User: The target is an SCP domain-containing protein from Bacteroidota: MKKTAVFFCFLLSFTWLKGQVDTSRRSMTDREKELYKIIMEYRKKKRLDAIDLSPSLTKVAQTHVRDLNENTPSEKCGMHSWSENGPWEPVCYDKASKGPELMWSKPSELSSYTGNGYEIAFWTTDTSFTAEEAMAAWKSSPAHNAVIINLGMWKSSDWKAIGVAAEGNYAVVWFGAESDPAGILEENE

The starting design is a 65-residue minibinder: MSEFEFDEEVAELAEVMKSYDFRIVDFEEGDDGDVVTFPFKNDKGKEKIIEIFAMLPSFDEDDEE

Computed backbone of the complex, before any changes:
């Protein structure tokens, strides 16, 4: 009967909250800087204005790539999905999405950016992929290319802010039509 | 047949991947065109897959100008 051990187990579970995705912005890698450069060179070739590098949208991009690597979406949820393992409203992007506001509002949810953001995404089996590979893949698709150089429905979207991230198996780029209130990110001070 | 469609749509990607000794094997597009998957192989049979996603559903949009 009796014997000890009644109140000793509930404190240990408290220390295992490391499943949440880190939302802080880190310094850009060489691959991320190259991706931004290649995009700006392509836009210049098309006689478009450069887009200012946004600390807010880069934070969003880096956070999303981190989430995708750590919490890979299920088959039904595409790369624009956001998992339940972060301080944001989760979203499973599927083709039947009727209210994509949760994806478009991630910048204002995660940063001081006040406008909607729009994402293009890239995945590969090879974590050593280059910015050139990601860019070439997006350019090969009319839907993705149209975002980058403002074709079709994007013609009225005068991009003022851009964020980039490339890590693990993923690269993403976020575009916004409003300037970032946090200013312009200098690639390397 | 699929080869000629393949070359016209993906010529630059094919050149970039060829510089890493990879060649596009097949080209598959999703039903509405918002997901594109590119499988590659090199001469030793190693595979590499690239997949891209568009955030918006595809419309009946004109081709690039």
């Amino acid at each position: 009967m009796k014997k000890t051990a009644v109140f000793f187990c509930f404190l240990l579970s408290f220390t295992w909250l490391k499943g949440q995705v880190d939302t802080s912005r880190r310094s850009m890698t060489d691959r991320e800087k190259e991706l931004y450069k290649i995009i700006m060179e392509y836009r210049k070739k098309k006689r478009l204005d450069a887009i200012d590098l946004s600390p807010s949208l880069t934070k969003v991009a880096q956070t999303h790539v981190r989430d995708l690597n750590e919490n890979t979406p299920s088959e039904k949820c595409g790369m624009h999905s956001w998992s339940e393992n972060g301080p944001w409203e989760p979203v499973c992007y599927d083709k039947a999405s009727k209210g994509p506001e949760l994806m478009w509002s991630k910048p204002s949810e995660l940063s001081s950016y006040t406008g909607n953001g729009y994402e293009i995404a890239f995945w590969t089996t090879d974590t050593s992929f280059t910015a050139e590979e990601a860019m070439a893949a997006w350019k090969s698709s009319p839907a993705h290319n149209a975002v980058i150089i403002n074709l079709g429905m994007w013609k009225s979207s005068d991009w003022k802010a851009i964020g980039v991230a490339a890590e693990g198996n993923y690269a993403v780029v976020w575009f916004g039509a409003e300037s970032d209130p946090a200013g312009i990110l200098e690639e390397n001070e | 047949m699929s080869e000629f469609e393949f070359d016209e749509e993906v010529a630059e990607l094919a050149e970039v991947m060829k510089s890493y000794d990879f060649r596009i094997v097949d080209f598959e597009e999703g039903d509405d065109g918002d997901v594109v998957t590119f499988p590659f192989k090199n001469d030793k049979g190693k595979e590499k897959i690239i997949e891209i996603f568009a955030m918006l559903p595809s419309f009946d949009e004109d081709d690039e100008e």

How does it sit?

Reply: The binder's second strand, K48 to A54, runs along target residues A121 to T125, pairing backbone to backbone. Its first helix lies against target E132 to S140, and the loop after the strand reaches target W104, M153 and W154. All structures and outcomes here are computed estimates, not measurements.

User: What does the first trial, Y20→F, do?

Reply: Y20, on the binder's helix, hydrogen-bonds to target T130 and leans on E133. The swap ranks about the same. Phenylalanine keeps only the E133 contact, so the hydroxyl seems dispensable.

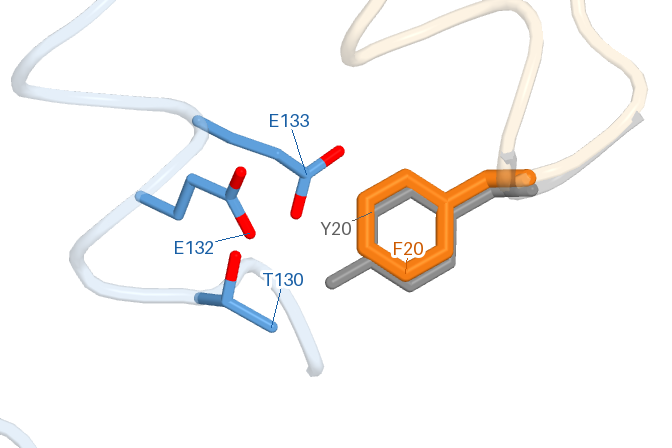
Y20→F near target T130, E132 and E133, with the old side chain gray, the new one orange and target residues blue. Dashes in these pictures mark polar contacts in a single prediction; a bond that most other predictions lack is treated as absent in the text.

User: And D34→E?

Reply: This loop aspartate forms a salt bridge with target K95. Predicted affinity holds steady. The longer glutamate hydrogen-bonds to target Y93 instead, perhaps an even trade.

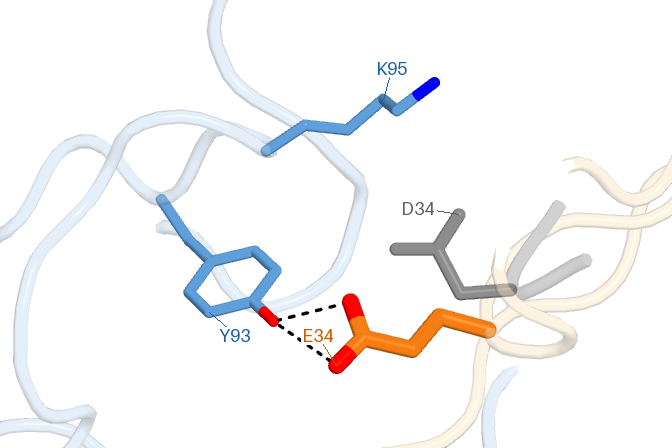
D34→E beside target Y93 and K95.

User: What about E12→G, in the helix?

Reply: E12 pairs its charge with target K139. The ranking is essentially unchanged. Glycine makes no lasting contact, suggesting that this salt bridge adds little.

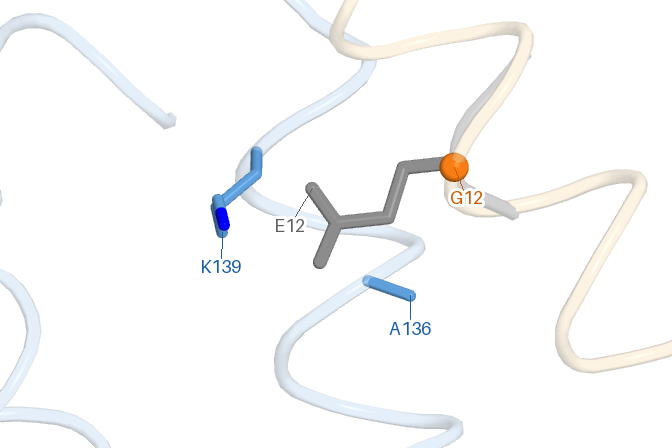
E12→G with target A136 and K139.

User: How does D31→H fare?

Reply: D31, in a loop, only grazes target K95. The calculation has no preference. Histidine finds no stable partner, and binder M55 loses touch with target W104 at no evident cost.

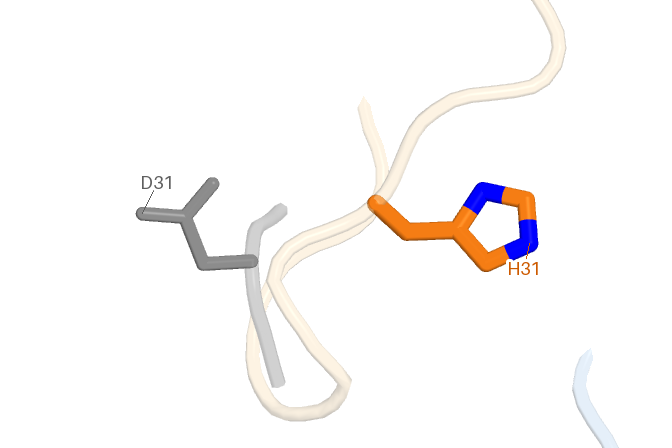
D31→H, with the old binder superimposed on the new pose and no target residue near enough to draw.

User: And I50→E?

Reply: I50, in the pairing strand, rests against target F122. The variant ranks far worse, and the prediction cannot place it reliably. A likely reason is that a charged carboxylate is costly to bury against an aromatic ring.

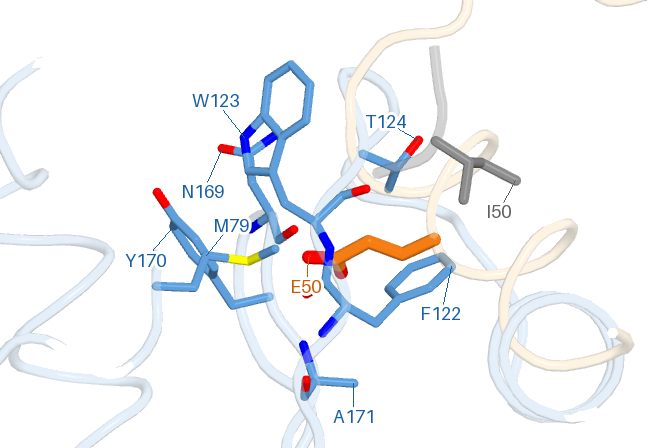
I50→E overlaid on the earlier pose, near target F122, W123 and T124.

User: What happens with Y20→H?

Reply: This again replaces the tyrosine touching target T130 and E133. It ranks level with the current lead, still the starting design. Histidine contacts and hydrogen-bonds to E133. Any of the rings tried here appears adequate.

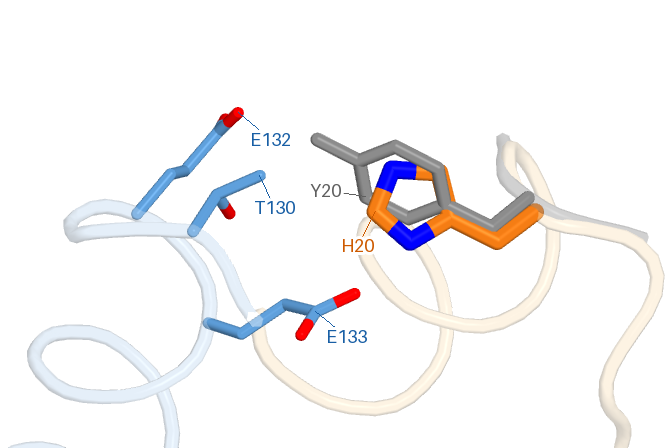
Y20→H near target T130, E132 and E133.

User: And P57→Y?

Reply: P57, in the loop after the pairing strand, has no consistent target contact. The swap is strongly disfavored by the calculation, leaving no trustworthy binding arrangement. Contacts don't explain this; proline may shape the loop, or tyrosine may be too bulky.

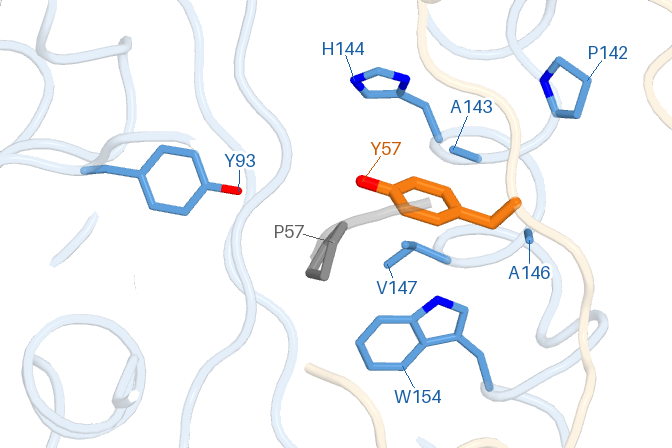
P57→Y overlaid on the earlier pose, near target P142, A143, H144 and W154.

User: What does V36→Y do?

Reply: V36, on the binder's first strand, just brushes target S141. The ranking hardly moves. Tyrosine settles against S141, but binder F53 loses its backbone bond to target A121, and binder A54 parts from target H144. Gain and losses may cancel.

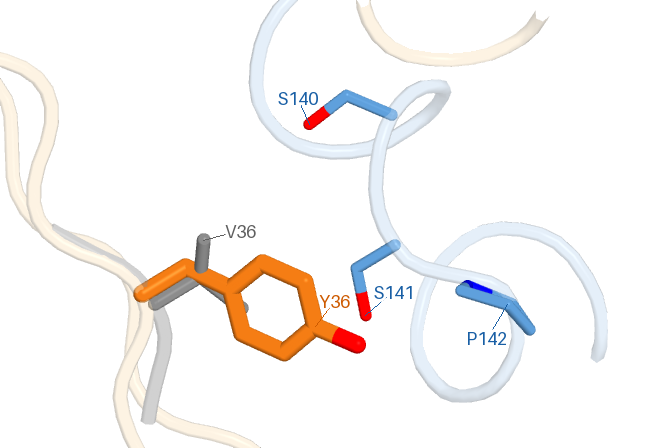
V36→Y beside target S140, S141 and P142.

User: How about K48→Q?

Reply: K48 begins the pairing strand and forms salt bridges with target D126 and E133. Predicted affinity falls sharply, and the binder's placement becomes uncertain. Neutral glutamine cannot balance those acidic residues, which probably matters all the more for such an acidic binder.

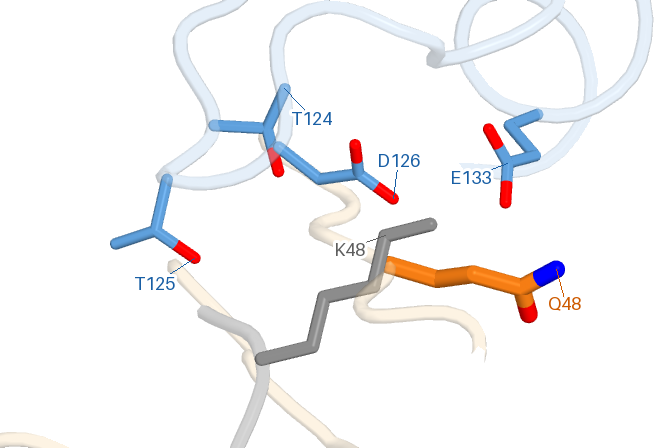
K48→Q overlaid on the earlier pose, with target T124, T125, D126 and E133.

User: And E51→Y?

Reply: E51 lies against target W123 and bonds to it backbone to backbone. The two designs rank alike. Tyrosine preserves both interactions, so the backbone may count for more here than the side chain.

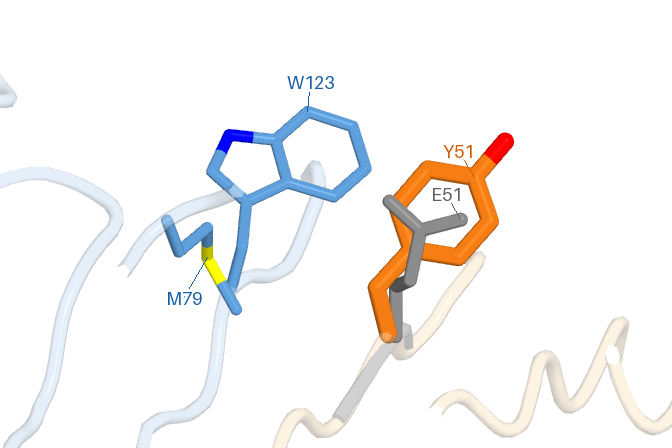
E51→Y with target M79 and W123.

User: What about E64→S?

Reply: E64, in the binder's tail, makes no persistent contact. Predicted affinity stays put. Serine makes none either, as expected away from the interface.

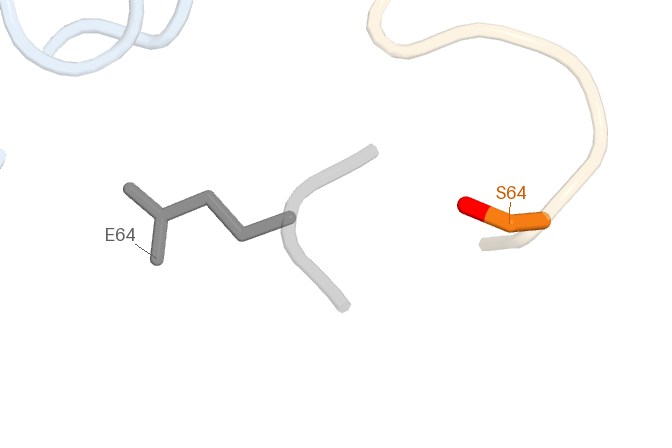
E64→S, with the old binder superimposed on the new pose and no target residue within drawing range.

User: And M55→N?

Reply: M55, just past the strand, nestles among target H80, M103, W104, E119 and W174, its backbone bonded to H80. The swap ranks about the same. The shorter, polar asparagine touches only target H80 and Y93, and the contacts don't explain why losing the rest costs so little.

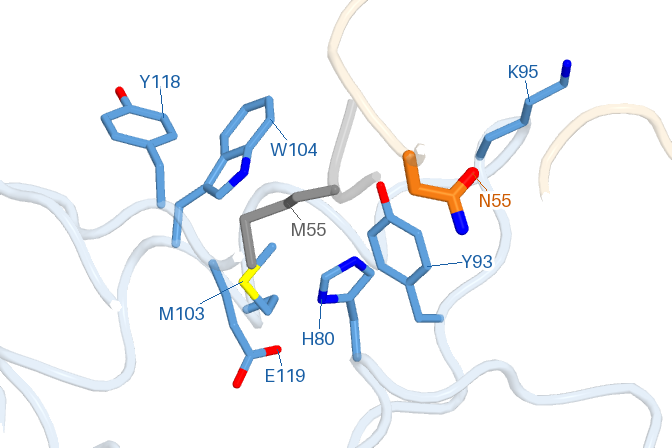
M55→N among target H80, Y93, M103, W104 and E119.

User: What does F53→W do?

Reply: F53, in the pairing strand, lies on target G78, M79 and H80, while its backbone bonds to A121, H80 and H144. The variant ranks far higher and becomes the current lead. Tryptophan keeps these contacts, except the bond to H80, and extends to target Y93 and K95. Binder G33 and D34 also gain backbone hydrogen bonds to target S141 and H144, respectively. The larger ring probably covers this surface more fully and may help seat the neighboring loop.

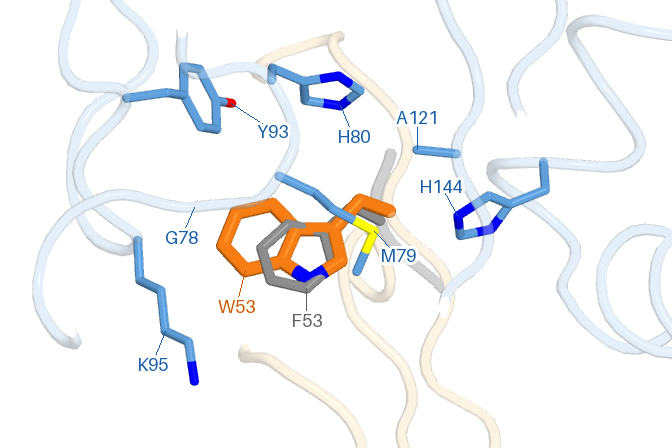
F53→W with target G78, M79, H80, Y93 and K95.

User: With W53 in place, what about F27→K?

Reply: F27, in a binder loop, has no regular target partner. The swap is favored by the calculation and joins W53 in the current lead. Lysine hydrogen-bonds to the backbone of target S140, although binder E9 leaves S140, and binder Y20 and G33 lose bonds to target E132 and S141. Its long, amine-tipped chain can reach a backbone carbonyl, which plausibly outweighs those losses.

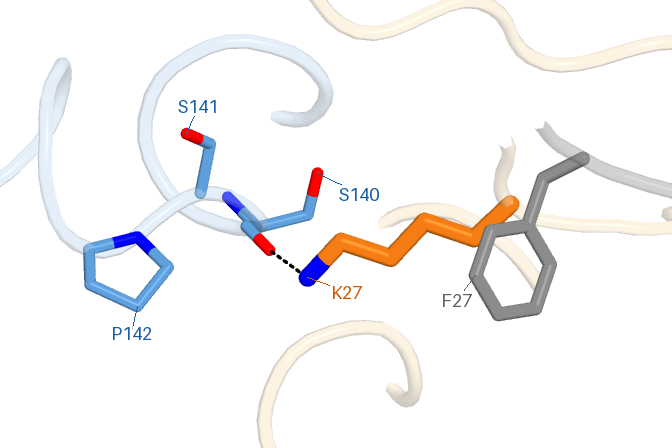
F27→K near target S140, S141 and P142.

User: And M55→L on that design?

Reply: Here M55 touches target H80, M103, W104, Y118, E119 and W174, with backbone bonds to H80 and E119. Leucine ranks no better or worse. It keeps both bonds and trades Y118 and W174 for Y93. Together with the asparagine result, this suggests a tolerant position.

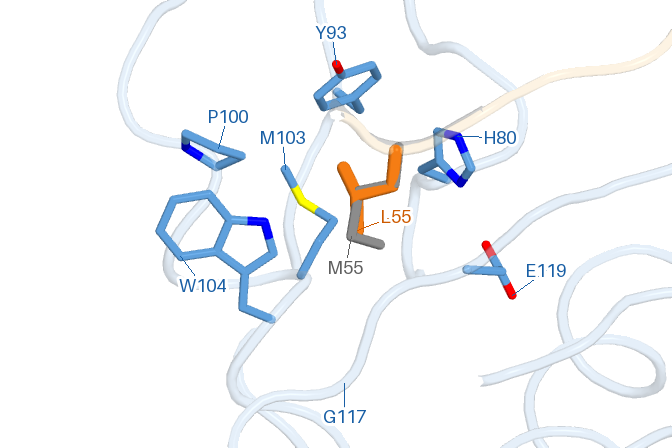
M55→L among target H80, Y93, M103, W104 and E119.

User: How does F59→W fare?

Reply: F59, in the same loop, leans on target M153. Predicted affinity is about unchanged. Tryptophan also meets only M153, so the extra ring area apparently finds nothing new to cover.

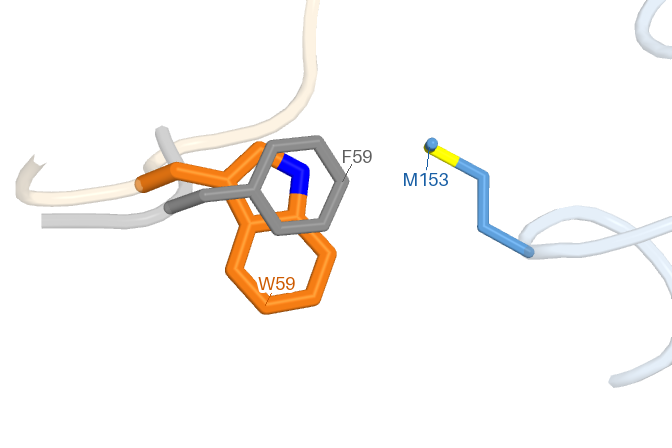
F59→W beside target M153.

User: And V16→I?

Reply: V16, on the helix, sits against target E132, E133 and A136. The calculation treats the swap as neutral. Isoleucine retains only E132, while binder E9 and E12 pick up target S140 and A136, respectively. The helix may simply shift to accommodate it.

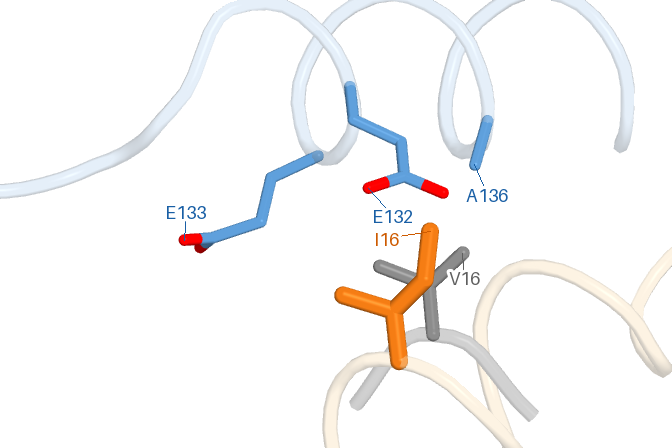
V16→I with target E132, E133 and A136.

User: Which design comes out best?

Reply: The one carrying F53→W and F27→K, which ranks far better than the start and has a confidently predicted interface: MSEFEFDEEVAELAEVMKSYDFRIVDKEEGDDGDVVTFPFKNDKGKEKIIEIWAMLPSFDEDDEE

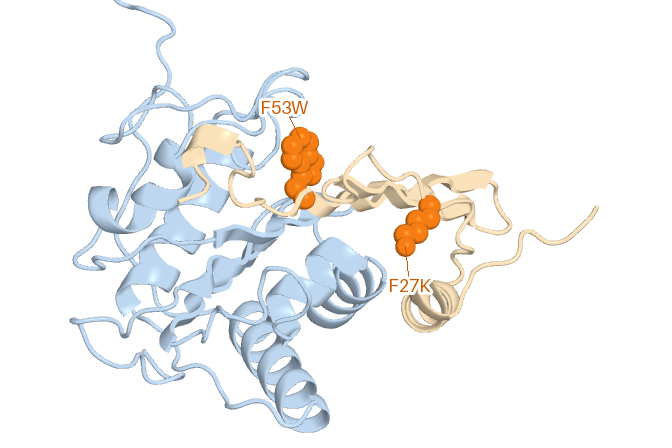
The final complex, with the target pale blue, the binder pale orange and side chains that differ from the start as orange spheres.

User: So what does this target want from a binder?

Reply: The predictions favor a strand paired along target A121 to T125, with a positive side chain at binder 48 facing target D126 and E133, a hydrophobic one at 50 against target F122, and tryptophan at 53 over target G78 to H80 and Y93. They also favor lysine at 27, reaching the backbone of target S140. Binder L13 and I52 supply further nonpolar contact, though neither is varied in these trials.

The calculation disfavors neutral glutamine at 48, an acid at 50 and tyrosine in place of P57. Binder positions 12, 16, 20, 31, 34, 36, 51, 55, 59 and 64 tolerate the swaps tried without predicted gain, so a long list of contacts does not by itself show that a side chain matters.